The binder covers a helical patch on UDP-Gal:alpha-D-GlcNAc-diphosphoundecaprenol beta-1,4-galactosyltransferase, an enzyme from Gammaproteobacteria. This surface is rich in aromatic and other hydrophobic side chains, with several lysines among them.

Target sequence: MKIIQFMKTRYVDVKKLAAENRFKSGAYIYVNPFNYMFLRKRPDITEVAFYRSDGIYLITILKAFLPKSLNFYRQSFDMTSLAPIIFEHCQRNNLSIFIAGGKEGDASKFISRVNSNFPDIKWKGDIDGYASESVIIEQVLAADADVVILGLGNIKQERVAAKLATLKEGLYFTCGAFISQTANSKTVDYYPNWVNKYNLRWLYRFFTESHVIKRVINFYPKFLFVFLKDLFFASK

Starting minibinder, 82 residues: MSKKEIFKELEKIEKYADEAEEYLKNSPDDVELLLDYVKIMKYMIKLMQEGKVDFENSFIVLQLLLGYFVEFFFEYLKKKKQ

Modelled complex:
């Protein structure tokens, strides 16, 4: 699927999909200014993927140019946003989970900490995020889990999620650093009411701080230029 | 900003883009990237004036794009005067 068609048709509201129990098999990835350049060259990935964004920068651009019916908002895979929604969905629907991410030992700590708040999750296994892509894929397929959570870092997690979704029906979520951060924190807190409050405060700080504006200007110029060129002047 | 104020700012940005475009088209240097930047800004202004995009969010994006262009254009001018 060409990147602009993907951006127009594959945005998902994960909270709504979970509430309505309407997940389709596929890779549920982030799009951000860093991985857009990779994804625009990978129609094999975009063919099996759905996307969200956790960044205000990209969300603002999407709201500017794409239909309001898509309901763009910040969706982070952490305990303030998507993680409790996905864990509750898995418990309610008896879906098993496999996790791939963190350093050696992080997955066991992660599972223990998540179980404090979600004791009925059916874990099918884990693997550290520094194993090779082929080993990760083999072990995930062998585990036969319904849901796979991938914290392998930018690009690797999207590549692995899409490969898995091509090979086997399932729900393959990318989560960035969530597994390692949860494994190494002192507590795992579930605060569904805090998501909206944090989002509003984050928005205010993002657009009122001069050094944040300068970073956006200096770090993302290539992304914005390429995205708008794709959107306005894309050759088919 | 009110919608009326944003339209006034769009006219100002369009004028600056037209002046930058005229300067760049007369340059003996390879300035195709800077010209592409100007073309994107002018097309975006047109879509905003025609009501084809979300007005408030697209104005934020236009300000970011203008900031990037100003940085790149000043760097070009600085090198040319060396």
């Amino acid at each position: 699927m060409k990147i602009i068609q993907f951006m127009k048709t594959r945005y998902v509201d994960v909270k709504k999909l979970a509430a309505e129990n309407r997940f389709k098999s596929g890779a549920y990835i982030y799009v951000n200014p860093f991985n857009y350049m990779f994804l625009r060259k990978r129609p094999d990935i975009t063919e099996v993927a759905f996307y969200r964004s956790d960044g205000i920068y990209l969300i603002t651009i999407l709201k500017a140019f794409l239909p309001k019916s898509l309901n763009f908002y910040r969706q982070s895979f952490d305990m303030t946003s998507l993680a409790p929604i996905i864990f509750e969905h898995c418990q309610r629907n008896n879906l098993s989970i496999f996790i791939a991410g963190g350093k050696e030992g992080d997955a066991s700590k992660f599972i223990s900490r998540v179980n404090s708040n979600f004791p009925d999750i059916k874990w099918k296994g884990d693997i550290d995020g520094y194993a090779s892509e082929s080993v990760i894929i083999e072990q995930v397929l062998a585990a036969d889990a319904d849901v796979v959570i991938l914290g392998l870092g930018n690009i690797k997690q999207e590549r692995v999620a899409a490969k898995l979704a091509t090979l086997k029906e399932g729900l393959y979520f990318t989560c960035g650093a969530f597994i390692s951060q949860t494994a190494n924190s002192k507590t795992v807190d579930y605060y569904p009411n805090w998501v909206n409050k944090y989002n509003l405060r984050w928005l205010y700080r993002f657009f009122t701080e001069s050094h944040v504006i300068k970073r956006v200007i200096n770090f993302y110029p290539k992304f914005l230029f390429v995205f708008l060129k794709d959107l306005f002047f894309a050759s088919k | 900003m009110s919608k009326k104020e944003i339209f006034k700012e769009l006219e100002k940005i369009e004028k600056y883009a037209d002046e930058a475009e005229e300067y760049l088209k007369n340059s003996p240097d390879d300035v195709e990237l800077l010209l592409d930047y100007v073309k994107i800004m002018k097309y975006m202004i047109k879509l905003m004036q025609e009501g084809k995009v979300d007005f408030e969010n697209s104005f934020i994006v236009l300000q970011l794009l203008l900031g990037y262009f100003v940085e790149f254009f000043f760097e070009y001018l600085k090198k040319k005067k060396q």

The binder meets the target through helix 2, helix 3 and the loop between them. Each variant mutates the working design, meaning the best binder so far. All structures and outcomes are computed rather than measured, with changes in binding reflecting how a model judges each predicted interface.

## Variant 1: Y68->I

Q: Binder Y68, on helix 3, hydrogen-bonds to target Y57 and the V216 backbone, and rests against V216, I217, P221 and L224. Is Y68->I likely to make the binder stickier?

A: No, likely less sticky, so the starting design stays. The variant cannot be placed reliably on the target. Isoleucine lacks both tyrosine's reach and its hydroxyl, which may explain the loss.

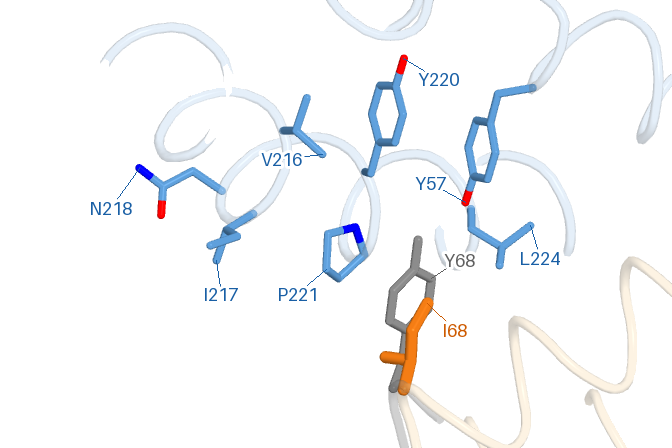
Y68->I near target Y57, V216, I217 and P221, with the old side chain gray, the new one orange and target residues blue. Here and below, any dashes link polar atoms that lie close in one sampled model; the discussion ignores those that don't recur across predictions.

## Variant 2: L33->M and L65->H

Q: Binder L33, on helix 2, touches target F225, while L65, on helix 3, touches target L224 and L228. Is the variant with L33->M and L65->H better, worse or the same?

A: Better, as predicted, and it becomes the working design. The binder shifts: M33 meets target N218, and H65 lies against target Y57 and hydrogen-bonds to it. Binder Y37 leaves target F225 for P221 and a hydrogen bond to the I217 backbone. Binder K39 picks up target F225, while binder D36 loses that contact and its salt bridge to target K229. The new hydrogen bonds may drive the gain, but neither mutation can be credited alone.

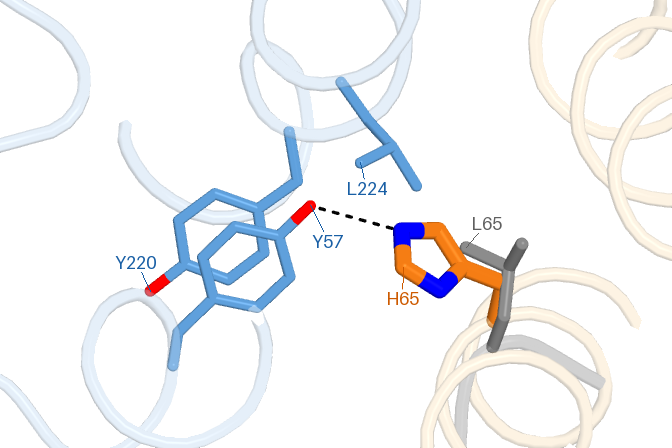
L65->H near target Y57, Y220 and L224, with the old binder laid onto the new pose.

## Variant 3: V61->R

Q: Binder V61, on helix 3, nestles against target T60 and I61. Is the binder improved by V61->R?

A: It appears not; predicted binding worsens sharply, and valine stays. No dependable pose emerges. A long, charged arginine probably cannot fit a spot suited to a small hydrophobic side chain.

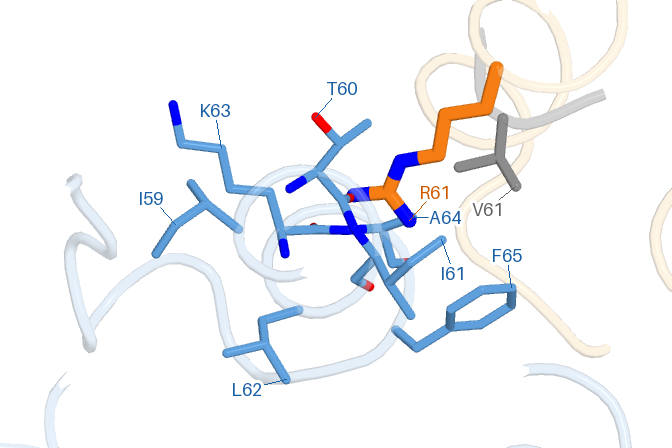
V61->R near target T60 and I61, with the variant laid onto the earlier pose.

## Variant 4: K39->R and E75->R

Q: Binder K39, on helix 2, leans on target F225, and E75, on helix 3, only grazes target K214. Are K39->R and E75->R likely to make the binder stickier?

A: No, likely less sticky, and both are dropped. The binder's placement is uncertain. R75 might repel target K214, though the other mutation could also contribute.

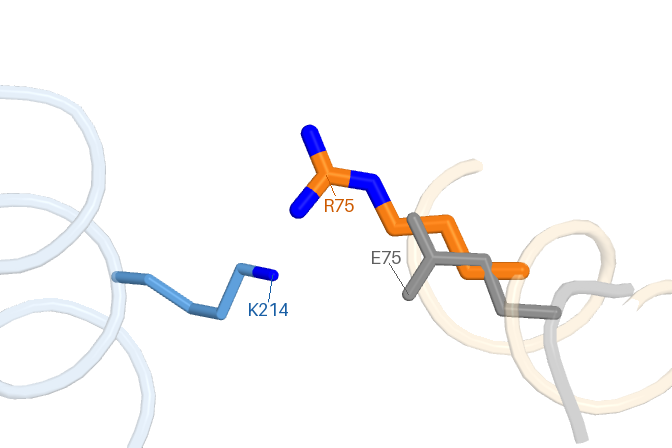
E75->R beside target K214.

## Variant 5: M48->I

Q: Binder M48, on helix 2, makes no lasting contact with the target. Is the M48->I variant better, worse or the same?

A: Predicted to be better, so I48 joins the working design. It has no consistent target contact either, and the contacts do not explain the gain.

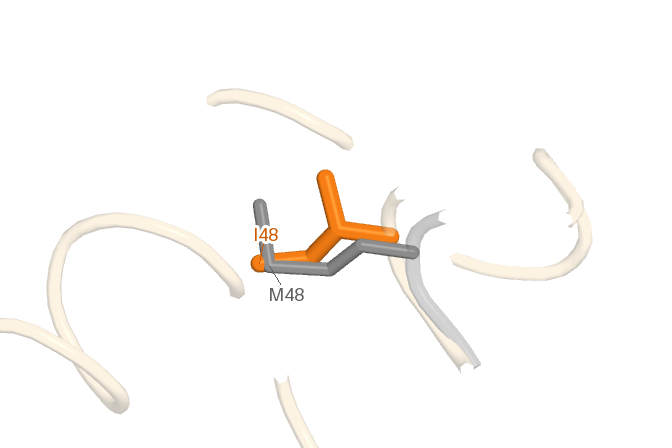
M48->I, with no target residue close enough to draw.

## Variant 6: Y43->I and M44->L

Q: On binder helix 2, Y43 touches target F225 and L228, and M44 touches target F65. Do Y43->I and M44->L improve the binder?

A: It appears so; predicted binding improves, and both carry forward. I43 keeps target F225, while L44 settles against target L224. Binder L47 gains target L228, and binder D36 forms a salt bridge with target K222. The more compact hydrophobic pair may let helix 2 seat better, though their separate effects are unknown.

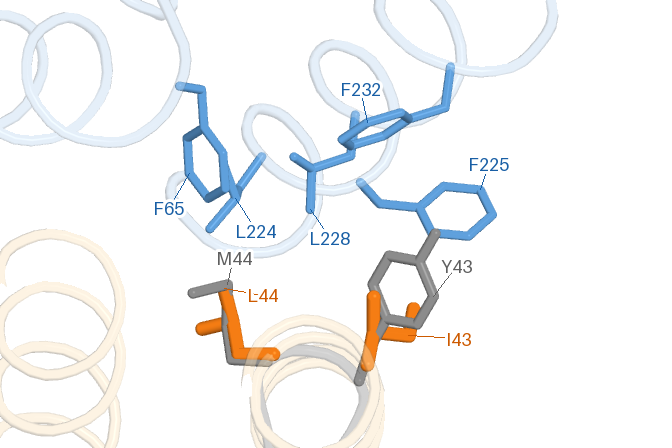
Y43->I and M44->L among target F65, L224, F225, L228 and F232.

## Variant 7: Y37->W

Q: Binder Y37, on helix 2, sits against target P221 and hydrogen-bonds to the I217 backbone. Is Y37->W likely to make the binder stickier?

A: No, likely far less sticky, so tyrosine stays. W37 keeps both interactions and adds packing against target V216 and I217. However, binder E32 and D36 lose their salt bridges to target K222, and D36 leaves target P221. The larger ring may displace this end of the helix, costing more than the extra packing returns.

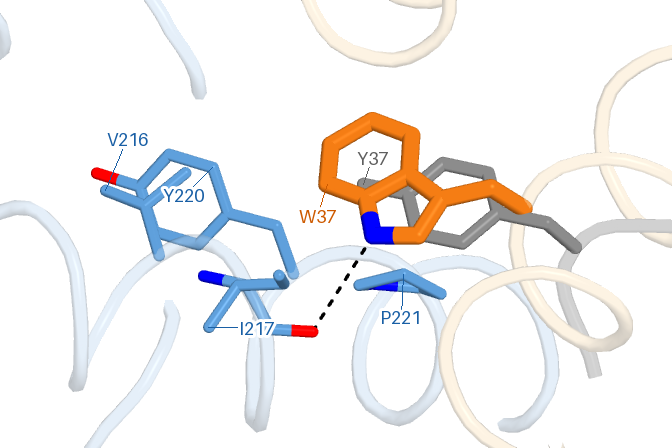
Y37->W near target V216, I217, Y220 and P221.

## Variant 8: L44->M and N57->K

Q: Binder L44 contacts target L224, and N57, on helix 3, contacts target K63 and A64. With L44->M and N57->K, is binding better, worse or the same?

A: Worse in the prediction, and neither is kept. M44 reaches target F65, L228 and F232, while K57 retains asparagine's neighbours. Binder D36 and E75 lose salt bridges to target K222 and K214, and binder V61 loses target T60. Methionine may alter the seating, or the new lysine may repel target K63.

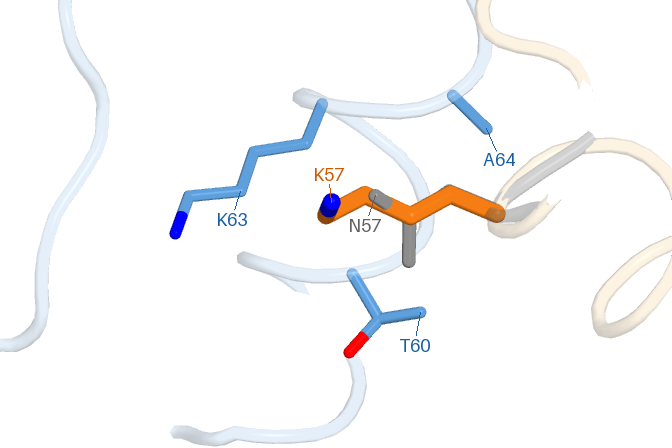
N57->K near target T60, K63 and A64, with the old binder laid onto the new pose.

## Variant 9: I40->K and V53->Y

Q: Binder I40, on helix 2, sits among target P221, L224 and F225, while V53, in the loop, meets target F65. Is the binder improved by I40->K and V53->Y?

A: It appears not; modelled binding falls steeply, and both are discarded. There is no trustworthy pose to inspect. Burying lysine among hydrophobic residues is a plausible cost, and tyrosine could crowd the loop contact.

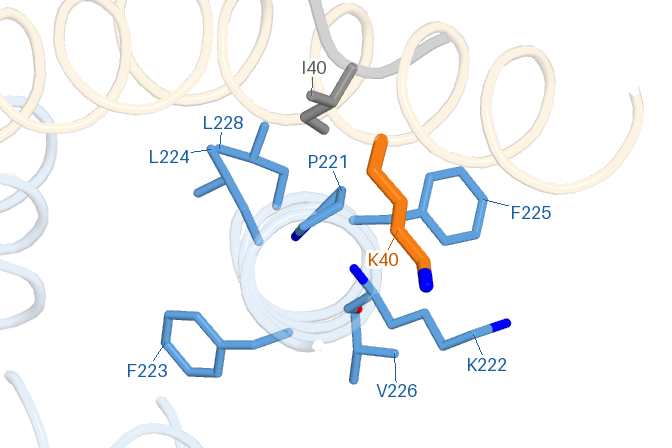
I40->K near target P221, L224 and F225, with the variant laid onto the earlier pose.

## Variant 10: E32->A and D36->A

Q: On binder helix 2, E32 and D36 both form salt bridges with target K222, and D36 also touches target P221. Are E32->A and D36->A likely to make the binder stickier?

A: No, likely much less sticky, so the acids stay. A32 has no stable target contact, and A36 only brushes target P221. Charge pairing with K222 seems important, although this variant cannot say which acid matters more.

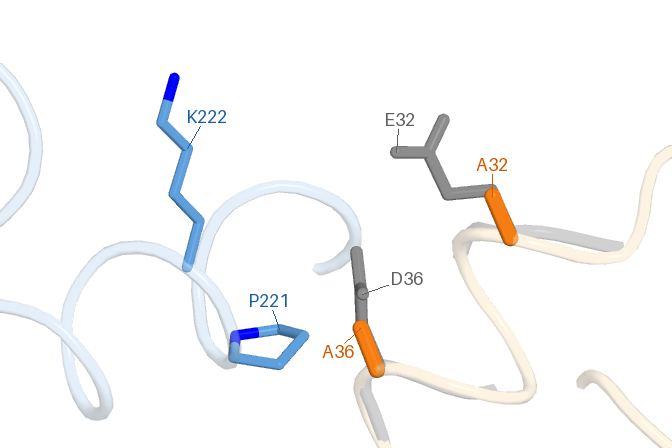
E32->A and D36->A beside target P221 and K222.

## Variant 11: H65->N and F72->W

Q: On binder helix 3, H65 touches and hydrogen-bonds to target Y57, while F72 lies against target I217 and N218. Do H65->N and F72->W leave binding better, worse or the same?

A: Far worse, by prediction, and the working design stands. The model finds no convincing placement. Asparagine may be a poor substitute for histidine's ring, or tryptophan may be too bulky.

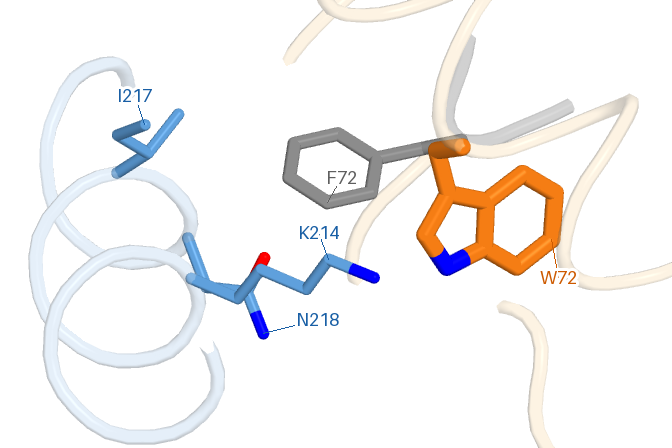
F72->W near target K214, I217 and N218, with the variant laid onto the earlier pose.

## Variant 12: Y37->R and N57->D

Q: Binder Y37 engages target P221 and the I217 backbone, and binder N57 rests on target K63 and A64. Do Y37->R and N57->D improve the binder?

A: It appears not; predicted binding worsens greatly, and neither carries forward. The pose is too uncertain to assign contacts. As with tryptophan, arginine may fail to reproduce tyrosine's fit, but the aspartate could share the blame.

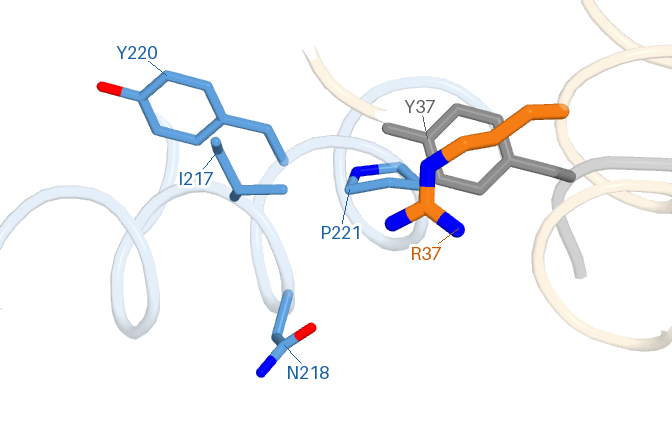
Y37->R near target I217, N218, Y220 and P221.

## Variant 13: L44->A and L64->Y

Q: Binder L44 touches target L224, and L64, on helix 3, touches target T60. Are L44->A and L64->Y likely to make the binder stickier?

A: No, likely far less sticky, so both leucines remain. A44 makes no consistent contact, and Y64 only skims target T60. The binder shifts, losing both salt bridges to target K222 and M33's contact with target N218. Shrinking one side chain while enlarging another may upset how the helices sit.

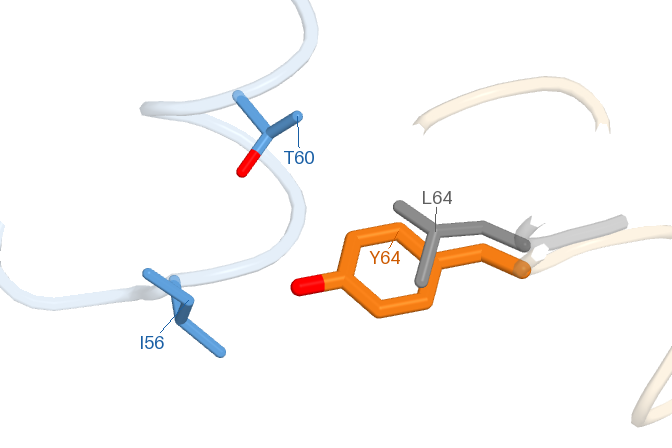
L64->Y beside target I56 and T60.

## Variant 14: E19->K and E75->K

Q: Binder E19, on helix 1, has no regular target partner, whereas E75 forms a salt bridge with target K214. Is the variant with E19->K and E75->K better, worse or the same?

A: Predicted to be worse, so both glutamates stay. Neither new lysine holds a target contact, and binder E32 also loses its bridge to target K222. Like the earlier arginine variant, this suggests that positive charge at position 75 suits target K214 poorly, though neither variant isolates it.

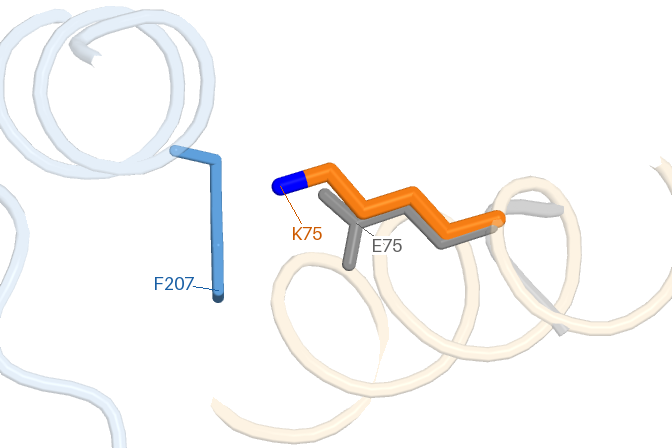
E75->K with target F207, the old binder laid onto the new pose.

## Variant 15: I43->E and F72->V

Q: Binder I43 contacts target F225, and binder F72 contacts target I217 and N218. Is the binder improved by I43->E and F72->V?

A: It appears not; computed binding is far worse, and both are dropped. E43 scarcely reaches target L228, V72 just grazes target I217, and binder E32 loses its bridge to target K222. Adding charge at one site and removing bulk at the other probably weakens hydrophobic packing.

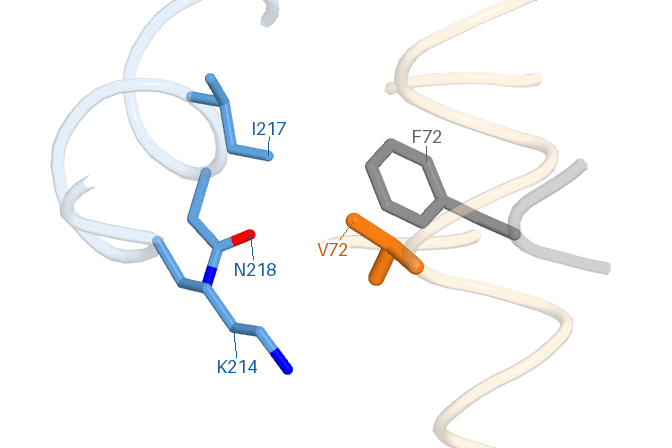
F72->V near target K214, I217 and N218.

## The final design

The best design carries L33->M, Y43->I, M44->L, M48->I and L65->H. It is predicted to bind far better than the start, with a confidently modelled interface.

Final sequence: MSKKEIFKELEKIEKYADEAEEYLKNSPDDVEMLLDYVKIMKILIKLIQEGKVDFENSFIVLQLHLGYFVEFFFEYLKKKKQ

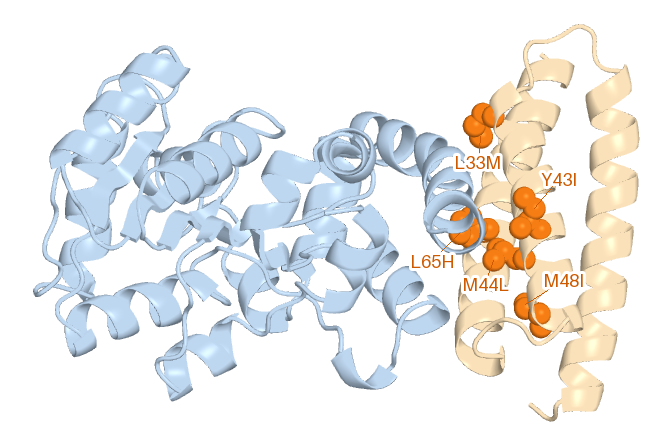
The final complex, with the target pale blue, the binder pale orange and side chains that differ from the start as orange spheres.

## What this target wants

The predictions favor a hydrophobic centre of medium-sized aliphatic side chains, with binder I40, I43, L44 and L47 covering target P221, L224, F225, L228 and F232. Alongside them, binder V53 meets target F65, and binder V61 and L64 cover the area around target T60 and I61.

They also favor rings of the right size. Binder Y37 hydrogen-bonds to the target's I217 backbone and binder H65 to target Y57, while binder Y68 and F72 pack around target I217. At the edges, acids complement the target's lysines: binder E32 and D36 pair with K222, D54 with K68, and E75 with K214.

The predictions disfavor charge at the hydrophobic positions, loss of the acids facing target K222 and K214, and marked size changes in well-packed side chains, though much of that evidence comes from paired mutations. As tryptophan at binder position 37 suggests, extra packing may not pay if it costs the surrounding salt bridges.